Binder design against a Hyphomicrobiales phage protein

The target is a phage protein from Hyphomicrobiales, and the sequence used here may be just one domain of it.

Target sequence: MIEVQRVGEGDPLDFEVVVREGESETRHRVTMSDVKSKQLTAGKHTPERCLEAAFRFLLDREPKESILARFDMSVISRYFPEFEQELPRYLSRL

The starting design is a helical minibinder of 81 residues.

Starting sequence: SSMSEEKRELRRLLRELRRIRREVGKLGKEDLRVLLRILKVAERAFAEYVERSMSDENFDEKVKVHREFQSIINKIRRLLQ

Structure prediction before any mutation:
């Protein structure tokens, strides 16, 4: 289960993401510029849906404990070069 | 420079981790369980190091090392299944 909450109003956008699996949870602080959000979603989805899709992508590839505790959205492509190409599939499943 | 020395150390660590990944298949299950515990601790510590320095010129080298930790851990999990 992935929960996304915006925690600020500025730019970059600032979020807390909570991942829960059974009795364990991890918390992640993630930033993303308004421009990057619109680029990643083709303007068709909220930043929150973009983050949910991104975390579904990450969780298919690594356990929640391996996801960085704090990062900017741009970091994902540095770990997984296919991220931007694959993200639309995850967005369509929401 | 200290950034140059860091890069050499990261490359050395990556080579050593890749050697470990090639060799873990030779270990029995008890040894794999011990190694898994050790590698999980090391992986977490390395992630914190990455988190402290995400904007520097060695970031891509740090990502390679972090991914290698994850790769070894995943291999051990498969061997223990």
């Amino acid at each position: 289960m992935i929960e996304v909450q915006r925690v600020g109003e500025g730019d970059p956008l600032d979020f807390e993401v909570v991942v829960r699996e059974g009795e364990s949870e991890t918390r992640h602080r993630v930033t993303m510029s308004d421009v990057k959000s619109k680029q990643l979603t083709a303007g068709k989805h909220t930043p929150e849906r973009c983050l949910e899709a991104a975390f579904r992508f990450l969780l298919d590839r690594e356990p929640k404990e391996s996801i960085l505790a704090r990062f900017d959205m741009s970091v994902i492509s540095r770990y997984f070069p296919e991220f931007e190409q694959e993200l639309p599939r995850y967005l369509s499943r929401l | 420079s200290s950034m140059s020395e860091e890069k050499r150390e990261l490359r050395r660590l990556l080579r050593e981790l890749r050697r470990i990944r090639r060799e873990v298949g030779k270990l029995g299950k008890e040894d794999l369980r011990v190694l898994l515990r050790i590698l999980k601790v090391a992986e977490r510590a390395f992630a914190e190091y990455v988190e402290r320095s995400m904007s520097d010129e060695n970031f891509d080298e740090k990502v390679k090392v972090h991914r290698e930790f994850q790769s070894i851990i995943n291999k051990i999990r498969r061997l223990l299944q």

The site runs from Glu62 to Phe80 of the target, across loops, short helices and a strand. It combines nonpolar and aromatic side chains (Leu68, Ala69, Phe71, Val75, Tyr79, Phe80) with charged ones (Glu62, Arg70, Arg78). The binder meets it with its second and third helices and the loop between them.

All structures and outcomes here are computed, with binding judged from models of the complex and never measured. Each round makes substitutions in the incumbent, the best design so far, and is compared with it.

Round 1. Q70K replaces Gln70 on the binder's third helix, which hydrogen bonds to target Glu62. The substitution produces tighter predicted binding. Lys70 forms a salt bridge with Glu62 and a hydrogen bond to the backbone of target Ser66. The likely reason is that a long side chain with a positive tip can both pair with the acid and donate to a nearby carbonyl. Q70K is carried forward.

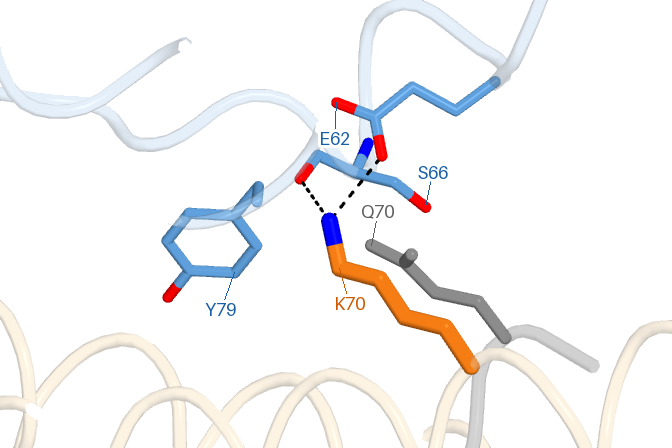
Q70K with target Glu62, Ser66 and Tyr79, showing the old side chain in gray, the new one in orange and the target's residues in blue. In every panel, a dashed line is a polar contact in that particular model; the text follows the consensus of the predictions, so the two can differ.

Round 2. A47Q lengthens Ala47 on the binder's second helix, which only grazes target Leu68. Predicted affinity decreases, and the incumbent stays. Gln47 hydrogen bonds to the backbone of target Glu65 and lies against Ser66 and Leu68. Elsewhere, binder Lys70 gains contact with target Tyr79, while binder Glu51 loses its packing against Ala69. The added contacts do not explain the loss, though a larger residue here may disturb how the helix sits.

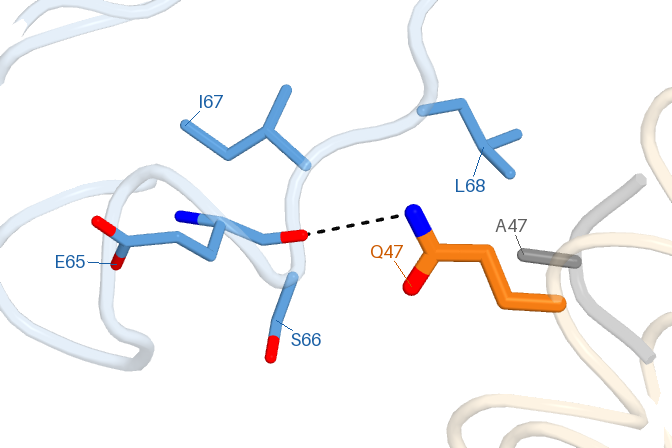
A47Q beside target Glu65, Ser66, Ile67 and Leu68.

Round 3. E51M changes Glu51 on the binder's second helix, which rests on target Leu68 and Ala69 and hydrogen bonds to the Ala69 backbone. In this variant, the modelled association is stronger than in the incumbent. Met51 gives up the hydrogen bond, keeps both packing partners and adds target Arg70. A flexible nonpolar chain probably suits this greasy patch better than a carboxylate, which is costly to strip of water. E51M is carried forward.

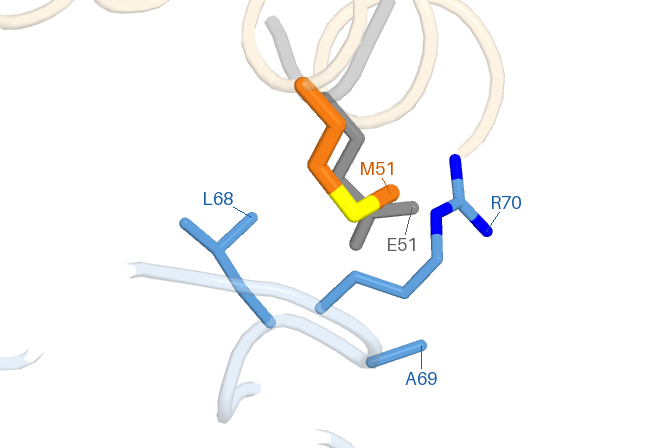
E51M with target Leu68, Ala69 and Arg70.

Round 4. F59R replaces Phe59 on the binder's third helix, whose ring lies against target Val75 and Arg78. The result is much weaker predicted binding, and the incumbent stands. Arg59 loses the ring's packing and puts a positive charge close to Arg78, while binder Met54 loses contact with target Phe71. Charge repulsion and the loss of nonpolar cover probably both contribute.

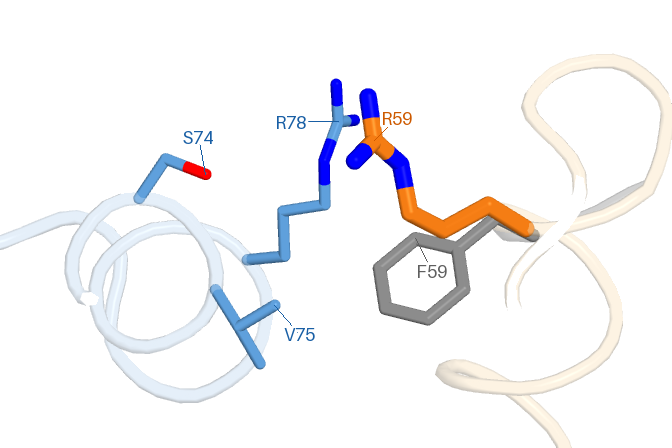
F59R near target Ser74, Val75 and Arg78.

Round 5. M54Y alters Met54 in the binder's connecting loop, which sits against target Phe71. Computed affinity falls relative to the incumbent, so the substitution is dropped. Tyr54 contacts target Asp72 and Val75 in place of Phe71. A rigid ring may fit this part of the surface less well than a methionine that can bend to it.

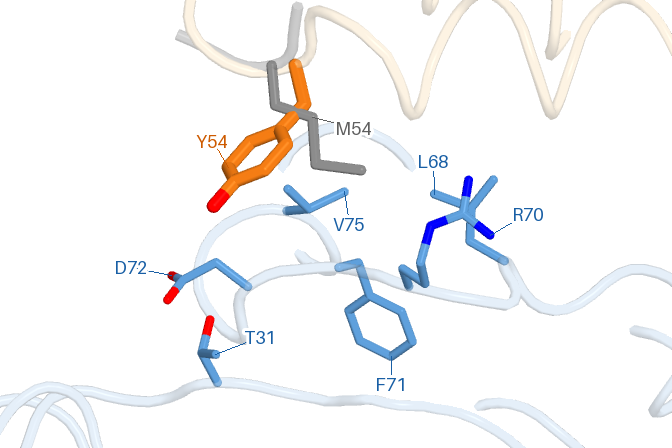
M54Y among target Thr31, Leu68, Arg70, Phe71, Asp72 and Val75.

Round 6. D60A trims Asp60 on the binder's third helix, the salt bridge partner of target Arg78. The variant is predicted to hold the target less firmly than the incumbent does, and is not kept. Ala60 makes only a marginal contact with Arg78. With no other contact changes seen, the missing charge pair is the likely cause.

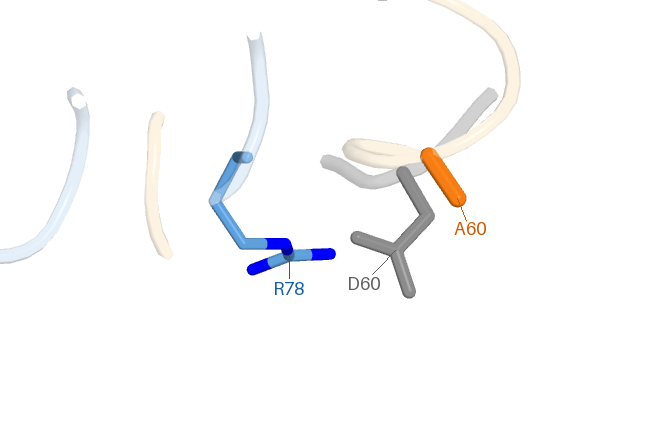
D60A opposite target Arg78.

Round 7. M54P/R67W changes the binder's loop residue Met54, which contacts target Phe71, and its third-helix Arg67, which lies along target Tyr79 and hydrogen bonds to its backbone. The pair produces far weaker predicted binding, and neither substitution is kept. The binder shifts on the target, with Pro54 just brushing Arg78 and Trp67 resting on Phe80. Binder Met51 trades target Ala69 and Arg70 for Val75, Phe59 loses Val75, and Lys70 gains packing against Ser66. Proline may distort the loop, or tryptophan may be too bulky, but this round cannot separate the two.

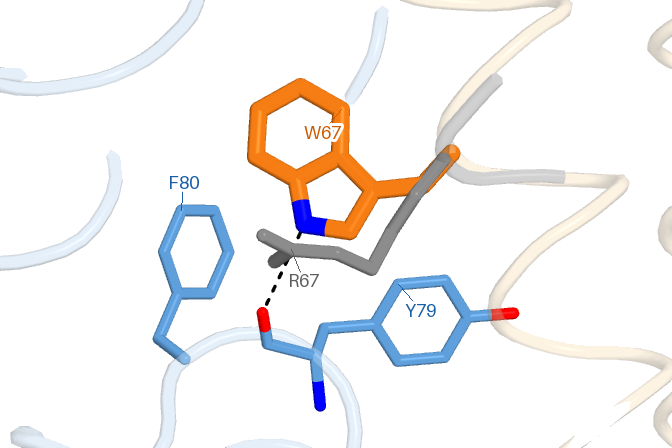
R67W with target Tyr79 and Phe80.

Round 8. A47Y/K70V replaces binder Ala47, which is in light contact with target Leu68, and binder Lys70, which bonds to target Glu62 and the Ser66 backbone. Predicted affinity drops sharply, leaving the incumbent in place. The model finds no reliable placement for the binder, so new contacts cannot be read. Tyrosine could crowd the interface, and valine can make neither of lysine's polar bonds, but the share of each is unknown.

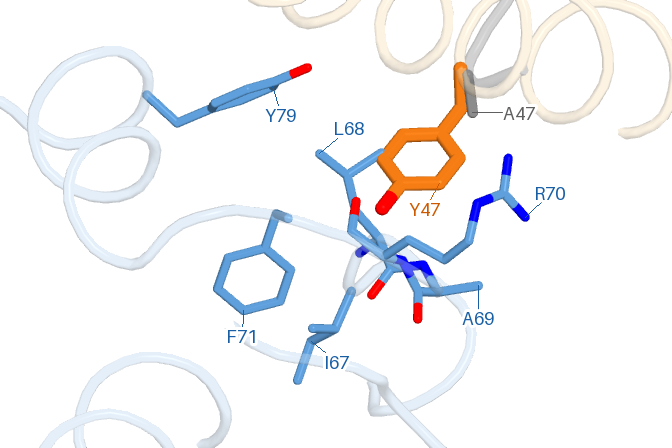
A47Y laid onto the earlier design's pose, with target Ile67, Leu68, Ala69, Arg70, Phe71 and Tyr79.

Round 9. E43L/R67M changes Glu43 on the binder's second helix, which has no stable contact with the target, and binder Arg67, which packs and hydrogen bonds with target Tyr79. In this variant, the computed interaction is stronger than in the incumbent. Leu43 also makes no lasting contact, while Met67 loses the hydrogen bond and lies across both Tyr79 and Phe80. Binder His66 gains packing against target Leu68, and binder Lys70 against Ser66. Methionine's fit to the two aromatic rings is a plausible explanation, although neither substitution is tested alone and Leu43 could act indirectly. Both are carried forward.

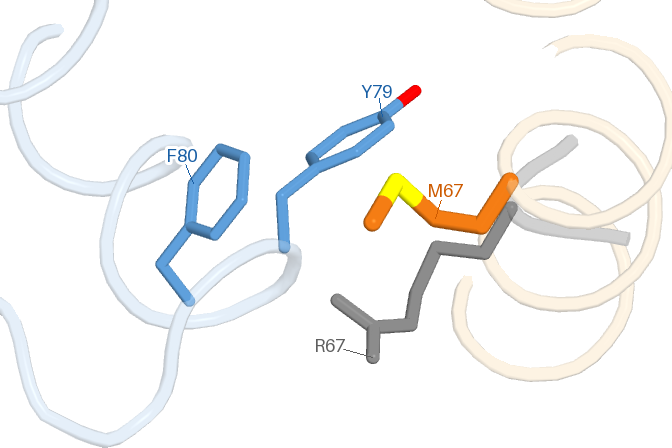
R67M with target Tyr79 and Phe80.

Round 10. A47Q/M54Y enlarges binder Ala47, at the edge of target Leu68, and binder Met54, which now contacts both Phe71 and Val75 of the target. Together they give much weaker predicted binding, and the incumbent is unchanged. Gln47 presses against Leu68, while Tyr54 keeps both of methionine's partners and adds a hydrogen bond to the backbone of target Arg70. These contacts do not account for the result, but each substitution was also unfavorable alone in an earlier incumbent.

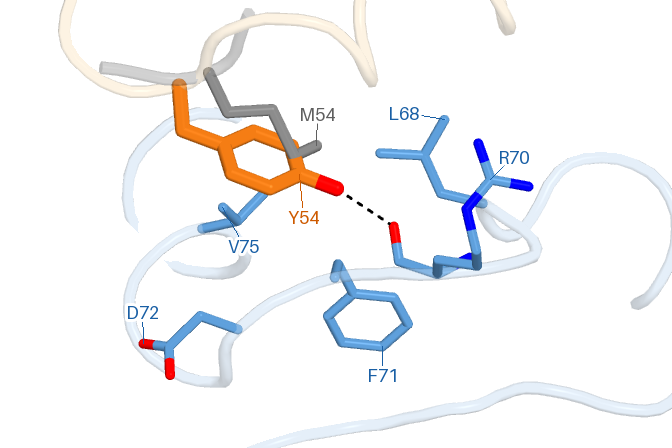
M54Y with target Leu68, Arg70, Phe71, Asp72 and Val75.

Round 11. K62I replaces Lys62 on the binder's third helix, a residue with no persistent target contact. Modelled affinity decreases greatly, and the substitution is set aside. The variant has no dependable docked position, and no direct contact explains why. A beta-branched residue may disturb the helix or its packing within the binder, so a position that does not touch the target is not necessarily free to change.

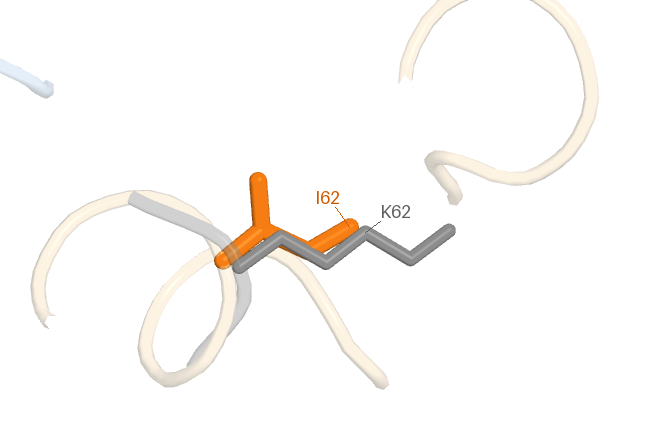
K62I laid onto the earlier design's pose, with no target residue close enough to be drawn.

Round 12. K70L replaces binder Lys70, which forms a salt bridge with target Glu62 and both packs against Ser66 and bonds to its backbone. The predicted hold on the target is weaker than in the incumbent, which is retained. Leu70 merely rests against Glu62. Binder Leu43 and Ala47 gain contact with target Ser66, and binder Arg44 with Glu65. Meanwhile, binder Glu48 loses its salt bridge to target Arg70, Met51 loses Leu68 and Phe59 loses Val75. Read with round 1, this suggests that lysine's charged tip matters and may help seat the rest of the interface.

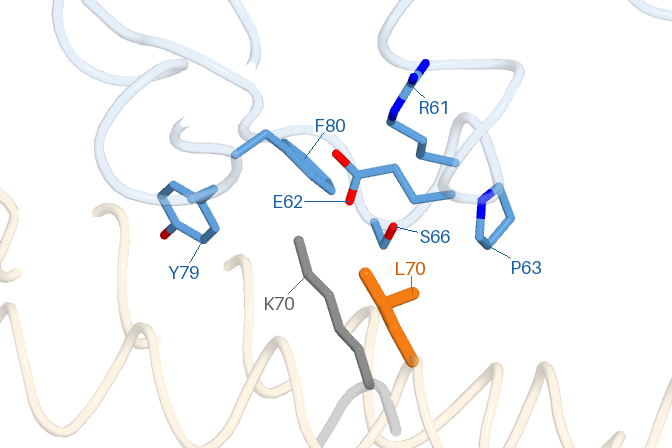
K70L among target Arg61, Glu62, Pro63, Ser66, Tyr79 and Phe80.

Round 13. A47Q/N74H changes binder Ala47, which skims target Leu68, and Asn74 on the binder's third helix, which has no regular target contact. The combination yields far weaker predicted binding and is discarded. The model cannot place the binder with confidence. Glutamine at 47 is suspect from round 2, but His74 is never tested alone, so its part is unknown.

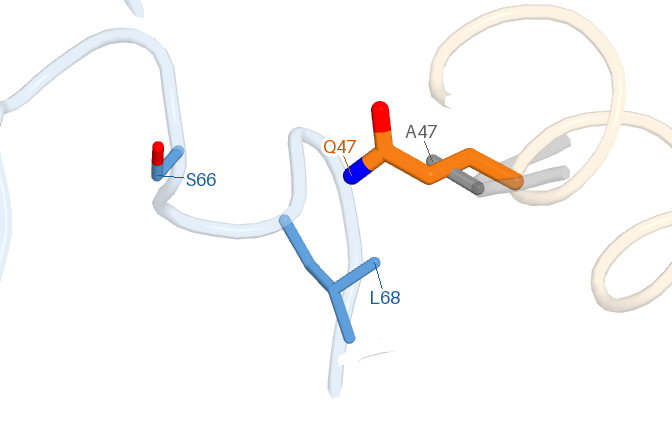
A47Q laid onto the earlier design's pose, with target Ser66 and Leu68.

Round 14. E48Q/F59M replaces Glu48 on the binder's second helix, which is paired with target Arg70, and binder Phe59, which covers target Val75 and Arg78. Computed affinity falls steeply, and the incumbent remains. No trustworthy pose emerges. Glutamine removes the charge needed for the salt bridge, and methionine lacks the flat face of the ring, so either or both could be responsible.

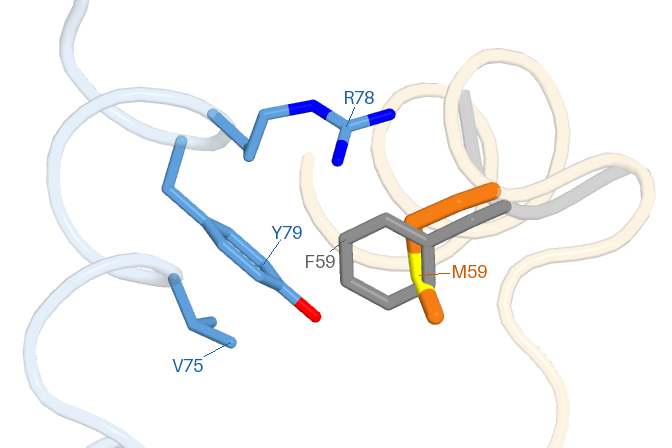
F59M laid onto the earlier design's pose, with target Val75, Arg78 and Tyr79.

Round 15. M54Y is made alone in the current incumbent, where binder Met54 lies against target Phe71 and Val75. The variant's predicted grip is weaker than the incumbent's, and it is not adopted. Tyr54 keeps both contacts and hydrogen bonds to the backbone of target Arg70, but binder Met67 loses target Phe80. The ring may nudge the binder enough to loosen packing elsewhere. The loss is smaller than in round 10, which differs only by A47Q, so glutamine at 47 appears to add its own cost.

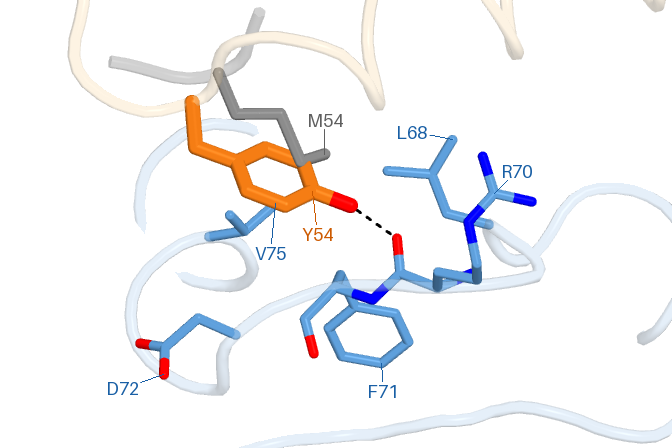
M54Y beside target Leu68, Arg70, Phe71, Asp72 and Val75.

Round 16. M51Q/F59Y changes binder Met51, which spans target Leu68, Ala69 and Arg70, and binder Phe59, which sits on target Val75 and Arg78. The outcome is much weaker predicted binding, and the incumbent stays. The binder's placement is too uncertain to assign contacts. Both substitutions add polar groups at nonpolar contacts, a plausible cost that cannot be attributed to either alone.

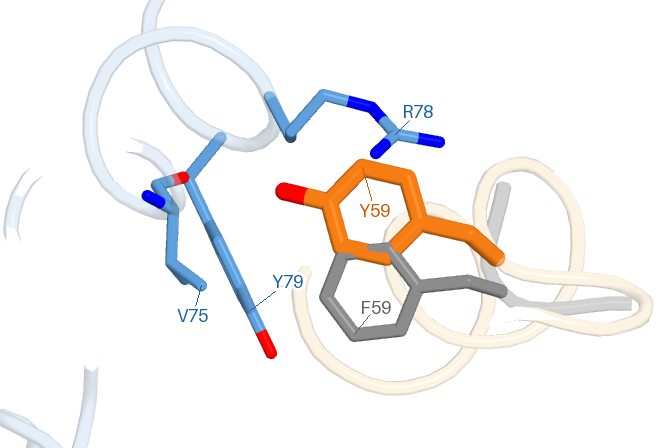
F59Y laid onto the earlier design's pose, with target Val75, Arg78 and Tyr79.

The best design overall is the one from round 9, carrying E43L/E51M/R67M/Q70K. It is predicted to bind far better than the starting design, and its interface is modelled with confidence.

Final sequence: SSMSEEKRELRRLLRELRRIRREVGKLGKEDLRVLLRILKVALRAFAEYVMRSMSDENFDEKVKVHMEFKSIINKIRRLLQ

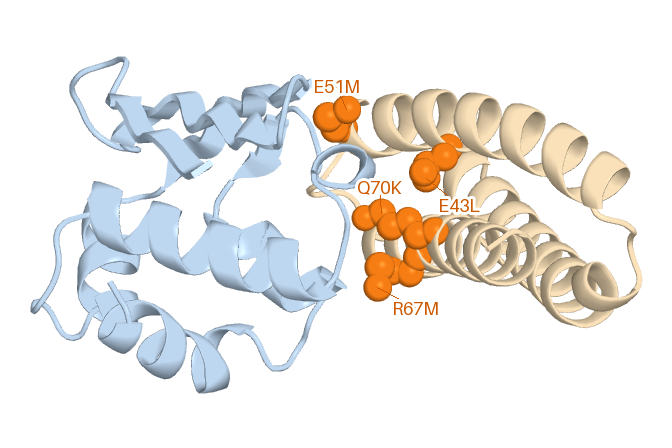
The final complex, with the target in pale blue, the binder in pale orange and the side chains that differ from the start as orange spheres.

The predictions favor a binder that covers this target's nonpolar surface with well-fitted side chains and meets the surrounding charges with opposite ones. Flexible methionines suit binder position 51, against target Leu68, Ala69 and Arg70, and position 54, against Phe71 and Val75. Methionine also appears to suit position 67, against Tyr79 and Phe80, though it is tested only together with Leu43. Phenylalanine is favored at 59, over Val75 and Arg78. Binder Val63 and His66 complete the contact around target Tyr79, but neither is varied.

Among the charges, the models favor lysine at binder position 70 for target Glu62 and the Ser66 backbone, and aspartate at 60 for target Arg78. Binder Glu48 pairs with target Arg70, although its contribution is not isolated.

The predictions argue against a positive charge at binder position 59, a nonpolar residue at 70, tyrosine at 54, isoleucine at 62 and enlarging Ala47. They also give no reason to pursue hydrogen bonds for their own sake: variants that add one at 47 or 54 lose predicted affinity, while those that trade one for nonpolar packing at 51 or 67 gain it.